# Side-chain swaps in a nanobody against an alligator NLRP3-like protein

The target is the NACHT, LRR and PYD domains-containing protein 3-like of Alligator mississippiensis, possibly just one domain of it. Its site spans helices and adjoining loops, mixing charged, polar and hydrophobic side chains.

Target: MGCMDRRCADLESSLKHLGKAELKEFKVKLNKYKPQGGFQPVLWSELESADALDIVRVLRSHFLEPYALQVAADIMALINKKDLDSTLRQAHEAPSQGAQRRALYLEVLASLVGRALA

Starting nanobody: QVQLQESGGGLVQAGGSLRLSCAASGTGYIILYTGWYRQAPGKERELVAGIYLSGLTNYADSVKGRFTISRDNAKNTVYLQMNSLKPEDTAVYYCAVYAYDEDTDEFIDKYWGQGTQVTVSS

This is the structural model for those sequences.
Amino acid sequence: MGCMDRRCADLESSLKHLGKAELKEFKVKLNKYKPQGGFQPVLWSELESADALDIVRVLRSHFLEPYALQVAADIMALINKKDLDSTLRQAHEAPSQGAQRRALYLEVLASLVGRALA
Amino acid sequence: QVQLQESGGGLVQAGGSLRLSCAASGTGYIILYTGWYRQAPGKERELVAGIYLSGLTNYADSVKGRFTISRDNAKNTVYLQMNSLKPEDTAVYYCAVYAYDEDTDEFIDKYWGQGTQVTVSS
């Protein structure tokens, strides 16, 4: 059926668990994302004041399911990788508990996207 | 910059198999999607199979059940295993990547390889 069931709720929940800076990074990356052929990029005006549910709706309207979920997963993977690289670069800091929790949610999201596209 | 090296094309009898390889090299990028595309004479280039950073795959209907895409992260190489080949699979096969450039914070449009010929004789 649609993203309005468990997969949409999981995506919205994952977005809500992002901190303020990470949500802004998600929006910036989504605005810059160059979609595969047949899809249109997302404009900053659509994202600037968007909350998590708004972002889910924007993703679905631009990319349609299941591609919308894959775009979200790609961007969350980028955010998670940059957090890890930054922490390792500063060797003296362990990952924060919030970063670990977000990594877990991103893994769950990626698994759900995998089932949707398979 | 990402650089791609394709290999594995050639001539094969109908019913045979080939494995294409797309080796990516360079630093400072994250590959988000690798796709194999093909272009037969007089036709438009079409997606055959792709693999996302997550490991999720997609296939054209015409190759489902016969082709398998896979990735070896240690070698930065994506493979297309092509089984039960048909004359209709004859085409130039192209590897393309969609990537994120860590140094410029930009998404890179597809960067294409030069292609490898696959010819399936009846």

Structures and effects on binding are all computed predictions, not measurements. Numbering is sequential along each chain, with no antibody scheme. Every swap is in the binder, and each mutant is built on and compared with the reference, the best design so far.

## Y52E + L56W

Problem: In CDR2, Y52 rests against target Q70 and L117, and L56 against target V113. Does Y52E + L56W improve predicted binding?

Solution: No, it makes predicted binding worse. The mutant cannot be placed reliably. Charge or extra bulk may suit this largely hydrophobic patch poorly, but the swaps cannot be judged separately.

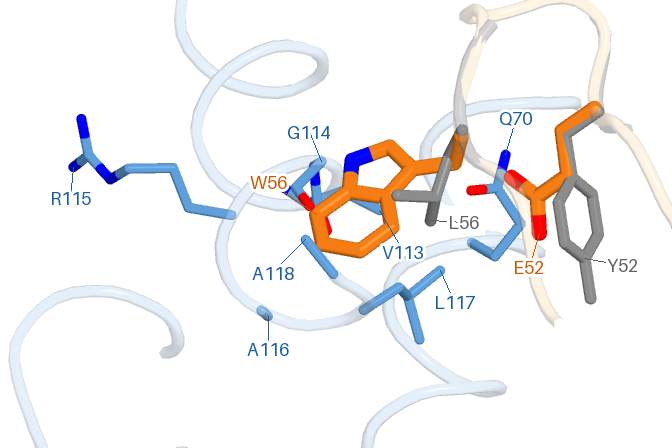
Y52E + L56W near target Q70, V113 and L117, with old side chains gray, new ones orange and target residues blue. Dashes in these pictures mark polar contacts in a single prediction; the text follows the consensus of the predictions, so the two can differ.

## Y52L

Problem: Does Y52L alone, at that contact with target Q70 and L117, do anything to modelled binding?

Solution: Yes, it weakens it in the model, leaving no dependable pose. Leucine lacks both the ring and the hydroxyl, and either might matter beside a glutamine.

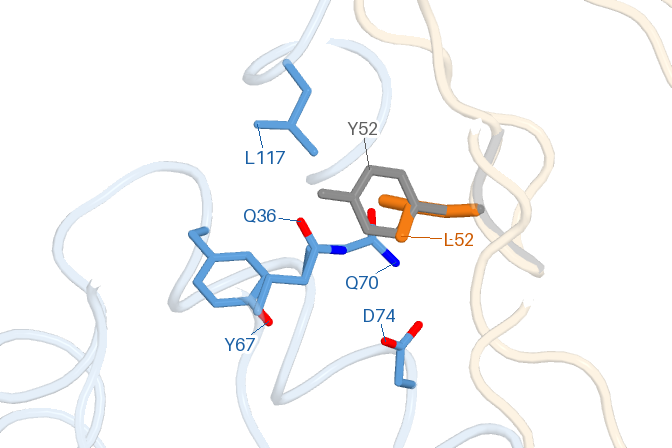
Y52L near target Q70 and L117.

## F107G

Problem: F107 in CDR3 lies against target K32, Y33 and L78. Would F107G be expected to bind less well than the reference?

Solution: Yes, weaker binding is expected. The pose becomes uncertain, probably because glycine removes a large nonpolar anchor and loosens the loop.

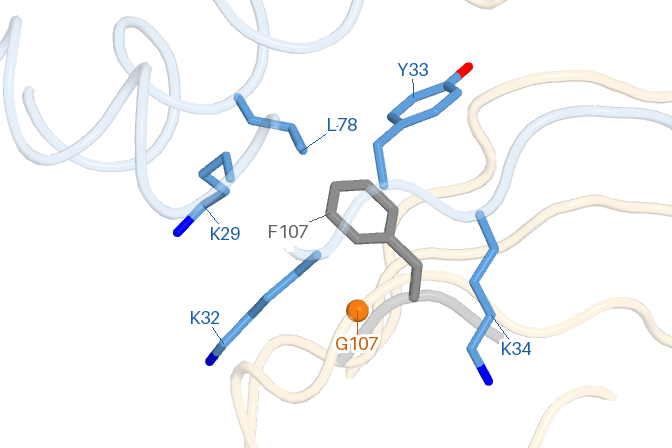
F107G near target K32, Y33 and L78.

## L53R

Problem: L53 in CDR2 touches target A77. Does L53R improve predicted binding?

Solution: Yes, greatly, and this mutant becomes the reference. R53 forms a salt bridge with target D74, a likely source of the gain. The binder shifts, bringing Y52 to target Y67, L56 to target P66 and Y98 to target Q36, while L32 leaves target L78.

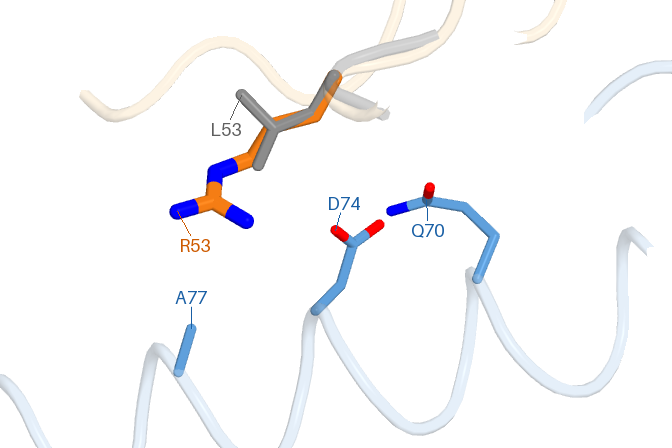
L53R near target D74 and A77.

## G28L + Y98M

Problem: G28 in CDR1 has no lasting contact. Y98 in CDR3 touches target Y33, K34 and Q36 and hydrogen-bonds to that K34's backbone. Does G28L + Y98M do anything to modelled binding?

Solution: Yes, the model has it weakening. The pose moves, L28 finds no steady partner, and M98 only grazes target Y33, K34 and D74. Losing the hydrogen bond may outweigh a new salt bridge from binder D105 to target K32, though G28L could share the blame.

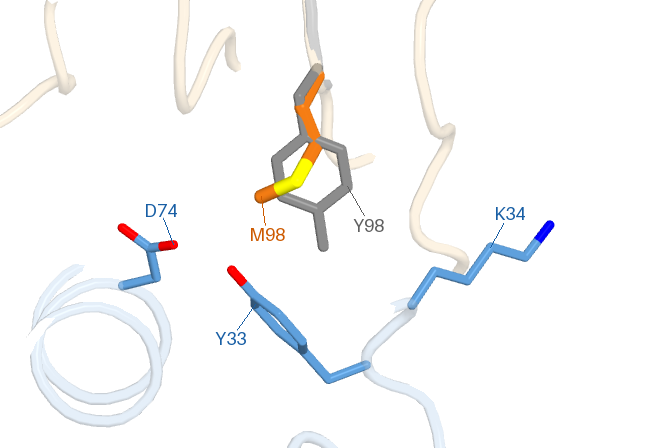
Y98M near target Y33, K34 and D74.

## Y52S

Problem: Y52 now lies against target Y67 and Q70. Would Y52S be expected to bind less well than the reference?

Solution: No, comparable binding is expected, so Y52 stays. S52 hydrogen-bonds to target Q70 while binder L56 picks up target Y67, which plausibly compensates for the ring.

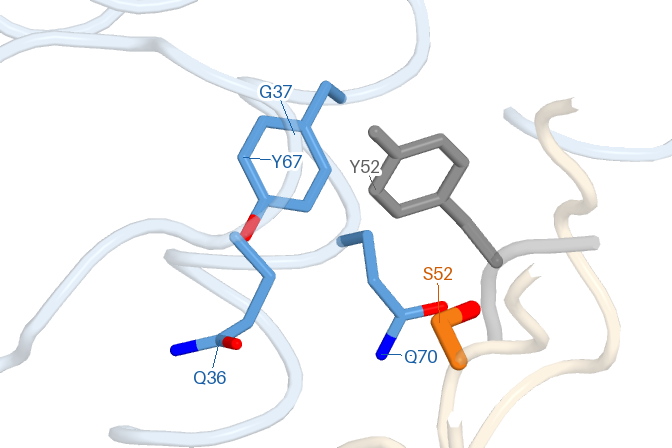
Y52S near target Y67 and Q70.

## Y98T

Problem: Y98 still holds the target's loop at Y33, K34 and Q36. Does Y98T improve predicted binding?

Solution: No, it makes predicted binding far worse, and no reliable pose emerges. In this reference, threonine is probably too short to replace tyrosine's reach to the target K34 backbone.

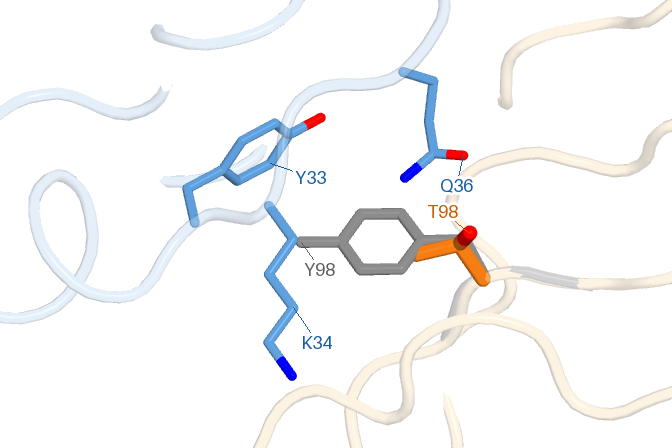
Y98T near target Y33, K34 and Q36.

## Y98I

Problem: Does Y98I, facing that same target loop, do anything to modelled binding?

Solution: Yes, it sharply weakens modelled binding, and the placement is uncertain. Isoleucine cannot hydrogen-bond through its side chain, so nonpolar bulk alone seems inadequate here.

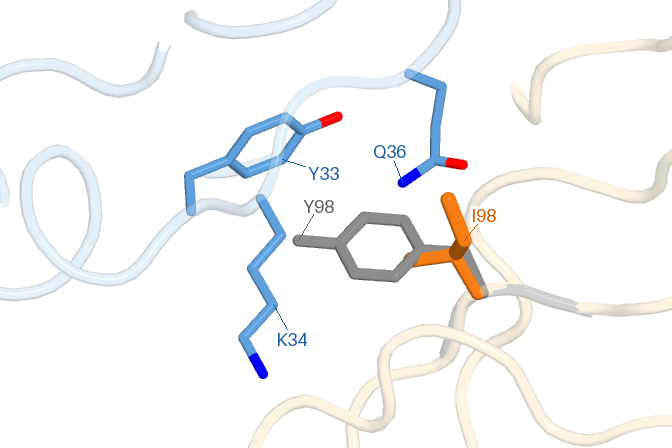
Y98I near target Y33, K34 and Q36.

## N58D

Problem: N58 in CDR2 has no persistent target contact. Would N58D be expected to bind less well than the reference?

Solution: No, comparable binding is expected, and N58 is retained. D58 also lacks a partner, which likely explains the tolerance. Binder F107 gains a backbone hydrogen bond to target K34 without evident benefit.

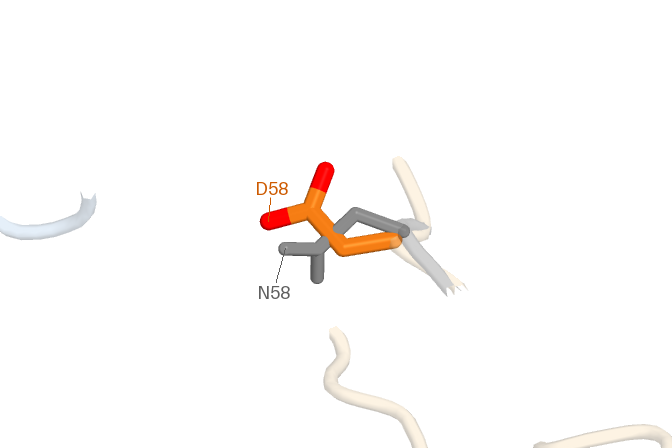
N58D, with no target residue close enough to draw.

## K110P

Problem: K110 in CDR3 hydrogen-bonds to target Q36. Does K110P improve predicted binding?

Solution: Yes, predicted binding improves, giving a new reference. P110 makes no steady contact, but binder F107 now packs against target K34 and binder D109 salt-bridges to it. Binder L32 reaches target Y33, while Y98 lets go of target Y33 and K34. Proline may favor a useful loop shape, and it removes a positive charge near a lysine-rich surface.

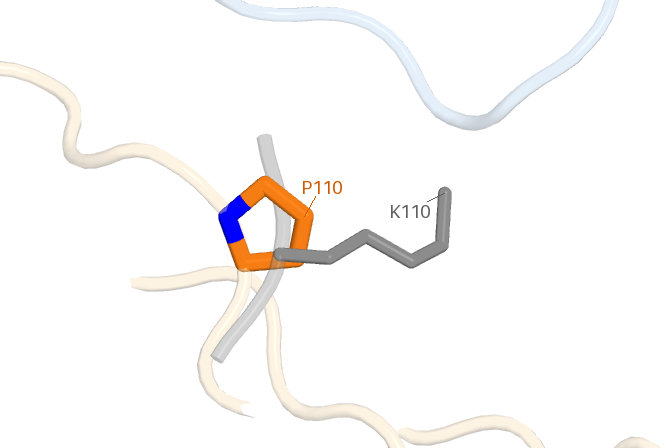
K110P, with no target residue close enough to draw.

## Y52S with P110 in place

Problem: Y52 still touches target Y67 and Q70. Does Y52S do anything to modelled binding in this reference?

Solution: Yes, it greatly weakens modelled binding. The pose shifts, S52 holds no contact, and binder L56 loses target L117. Serine's earlier tolerance apparently depended on a pose that let it hydrogen-bond to target Q70.

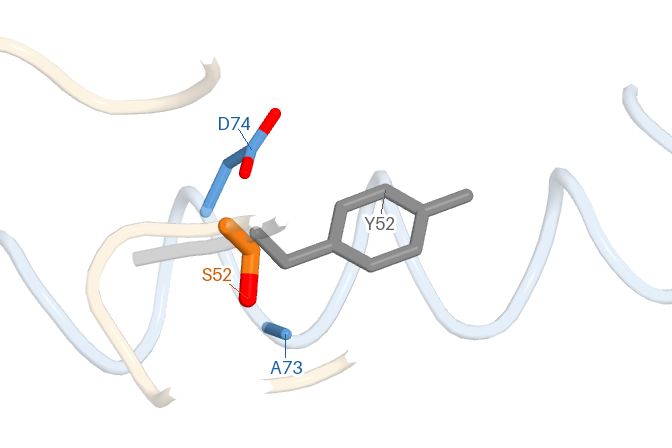
Y52S near target A73 and D74.

## Y52S + L56S

Problem: Alongside Y52 on target Y67 and Q70, L56 contacts target P66 and L117. Would Y52S + L56S be expected to bind less well than the reference?

Solution: Yes, much weaker binding is expected, with no trustworthy pose. Two serines offer little nonpolar surface, but Y52S alone is already very costly, so the share due to L56S is unknown.

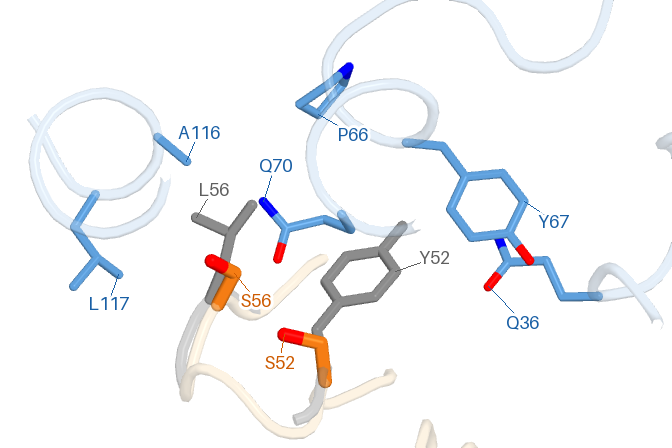
Y52S + L56S near target P66, Y67, Q70 and L117.

## I30L + Y98T

Problem: I30 in CDR1 grazes target L78 and K81, and Y98 now touches only target Q36. Does I30L + Y98T improve predicted binding?

Solution: Yes, the prediction improves, and both swaps enter the reference. In a shifted pose, L30 rests on target K81, while T98 packs against target Y33 and D74 and hydrogen-bonds to target Q70 and D74. Binder L32 regains target L78, and framework Y37 hydrogen-bonds to target Q36. K110P may have freed position 98 from holding the target loop, letting a small hydroxyl find other partners, though this pair alone isolates neither swap.

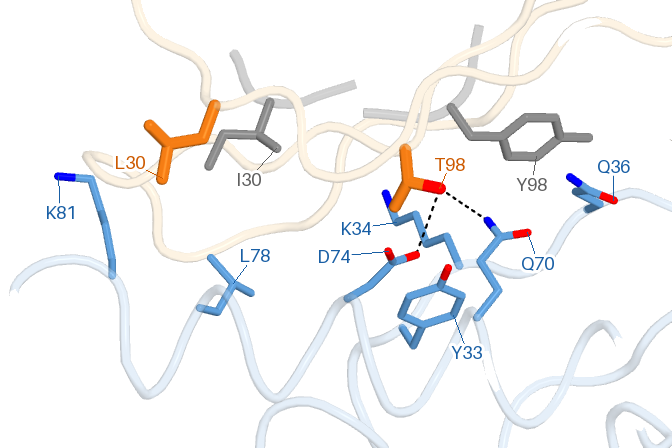
I30L + Y98T near target Y33, Q70, D74 and K81.

## P110Y

Problem: P110 now sits against target K34. Does P110Y do anything to modelled binding?

Solution: Yes, it weakens modelled binding considerably. Y110 lands on target Q70 as the binder moves. Binder Y33 and Y52 lose that glutamine, and binder Y37 loses its bond to target Q36. The bulky ring may displace them, or the loop may need proline's constraint.

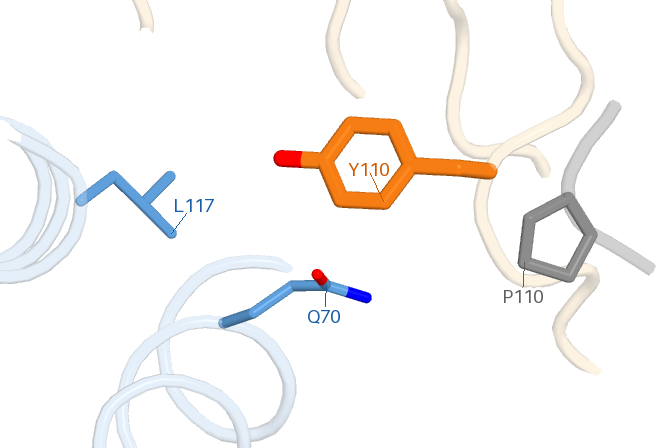
P110Y near target Q70 and L117.

## D109E

Problem: D109 in CDR3 forms a salt bridge with target K34. Would D109E be expected to bind less well than the reference?

Solution: No, comparable binding is expected, and D109 stays. E109 keeps the bridge, suggesting that the flexible lysine accommodates either length of acid.

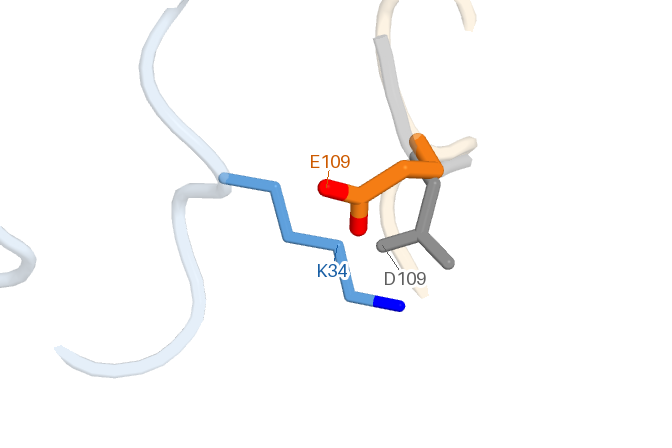
D109E near target K34.

## N58K

Problem: N58 now touches target L117. Does N58K improve predicted binding?

Solution: No, it makes predicted binding worse. K58 reaches target V113 as well as L117, but binder L56 loses that valine and T98 loses its hydrogen bond to target Q70. A long, charged side chain may crowd L56 off the hydrophobic patch.

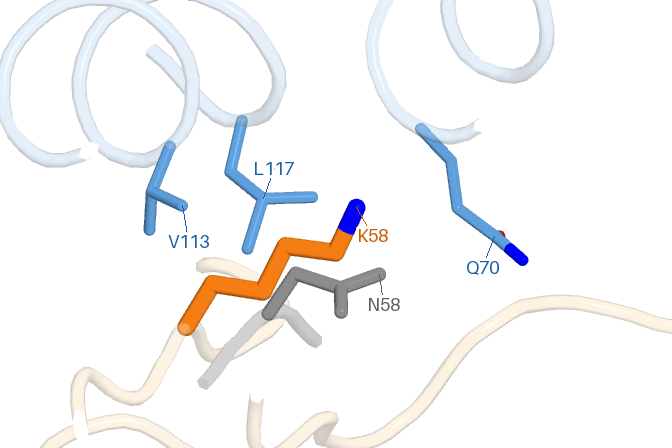
N58K near target Q70, V113 and L117.

## P110E

Problem: Does P110E, replacing the proline against target K34, do anything to modelled binding?

Solution: Yes, modelled binding falls steeply. E110 merely brushes target Q36, and the pose shifts. Binder R53 regains a bridge to target D74 that the reference lacks, but L30 and L32 leave target K81 and L78. With lysine, tyrosine and glutamate all less favored, proline's shape seems more important than charge.

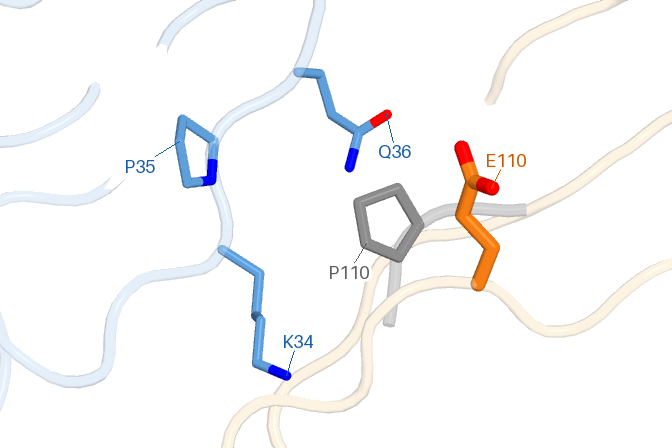
P110E near target K34, P35 and Q36.

## L30Y + F107V

Problem: L30 touches target K81. F107 nestles among target K29, K32, Y33, K34 and L78, with a backbone hydrogen bond to that K34. Would L30Y + F107V be expected to bind less well than the reference?

Solution: Yes, far weaker binding is expected, and the mutant has no reliable placement. Valine probably underfills the ring's space, consistent with F107G, although L30Y may contribute.

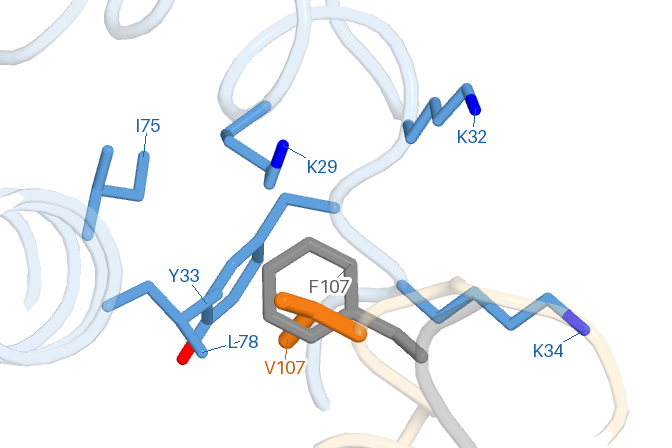
F107V near target K29, K32, Y33, K34 and L78.

## L30I

Problem: Does L30I, on its own at the contact with target K81, improve predicted binding?

Solution: No, the prediction is roughly neutral, so L30 remains. I30 also rests on target K81. Since undoing I30L changes little, Y98T likely supplies the gain of I30L + Y98T.

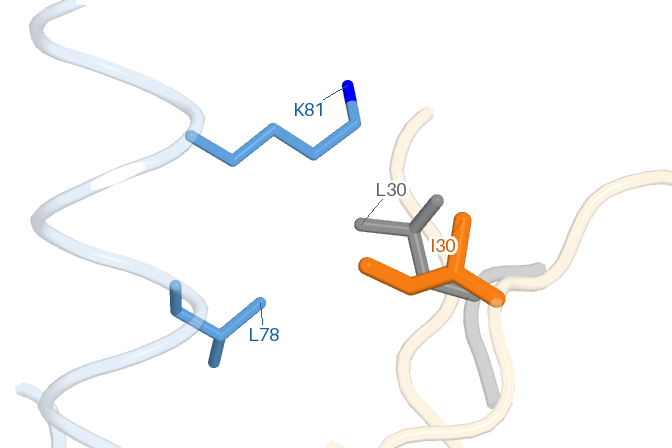
L30I near target L78 and K81.

## What the predictions favor

The best design carries I30L + L53R + Y98T + K110P. It has a confidently modelled interface and is predicted to bind far better than the starting nanobody.

Final nanobody: QVQLQESGGGLVQAGGSLRLSCAASGTGYLILYTGWYRQAPGKERELVAGIYRSGLTNYADSVKGRFTISRDNAKNTVYLQMNSLKPEDTAVYYCAVTAYDEDTDEFIDPYWGQGTQVTVSS

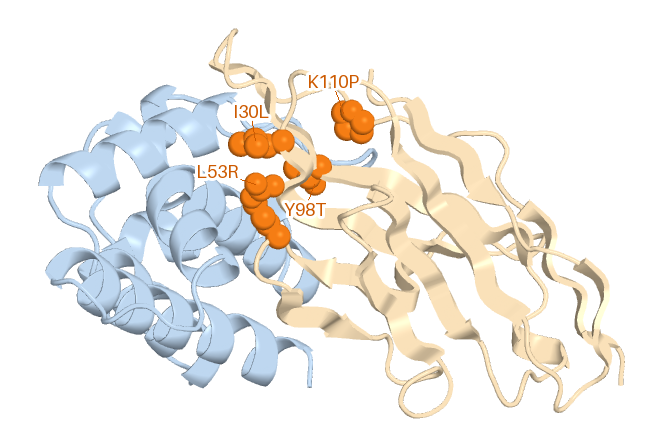
The whole final complex, with the target pale blue, the binder pale orange and side chains differing from the start as orange spheres.

The predictions favor a large aromatic at binder 107, lying among target Y33, L78 and nearby lysines, with binder Y100 also covering L78. Acids meet the target's positive charges: binder D105 pairs with K29 and K32, binder E102 with K81, and aspartate or glutamate at binder 109 with K34.

Proline is preferred at binder 110. With it in place, threonine at binder 98 suits target Q70 and D74; in the earlier lysine background, tyrosine is favored. Arginine at binder 53 brings a large predicted gain, although its bridge to target D74 is absent from the final pose.

Binder Y52 and L56 supply aromatic and aliphatic cover for the target helices around A73, A110 and V113, and leucine or isoleucine serves at binder 30. The predictions discourage shrinking F107 or Y52, replacing P110 and putting lysine at binder 58, as well as assuming that a swap behaves the same once the pose has changed.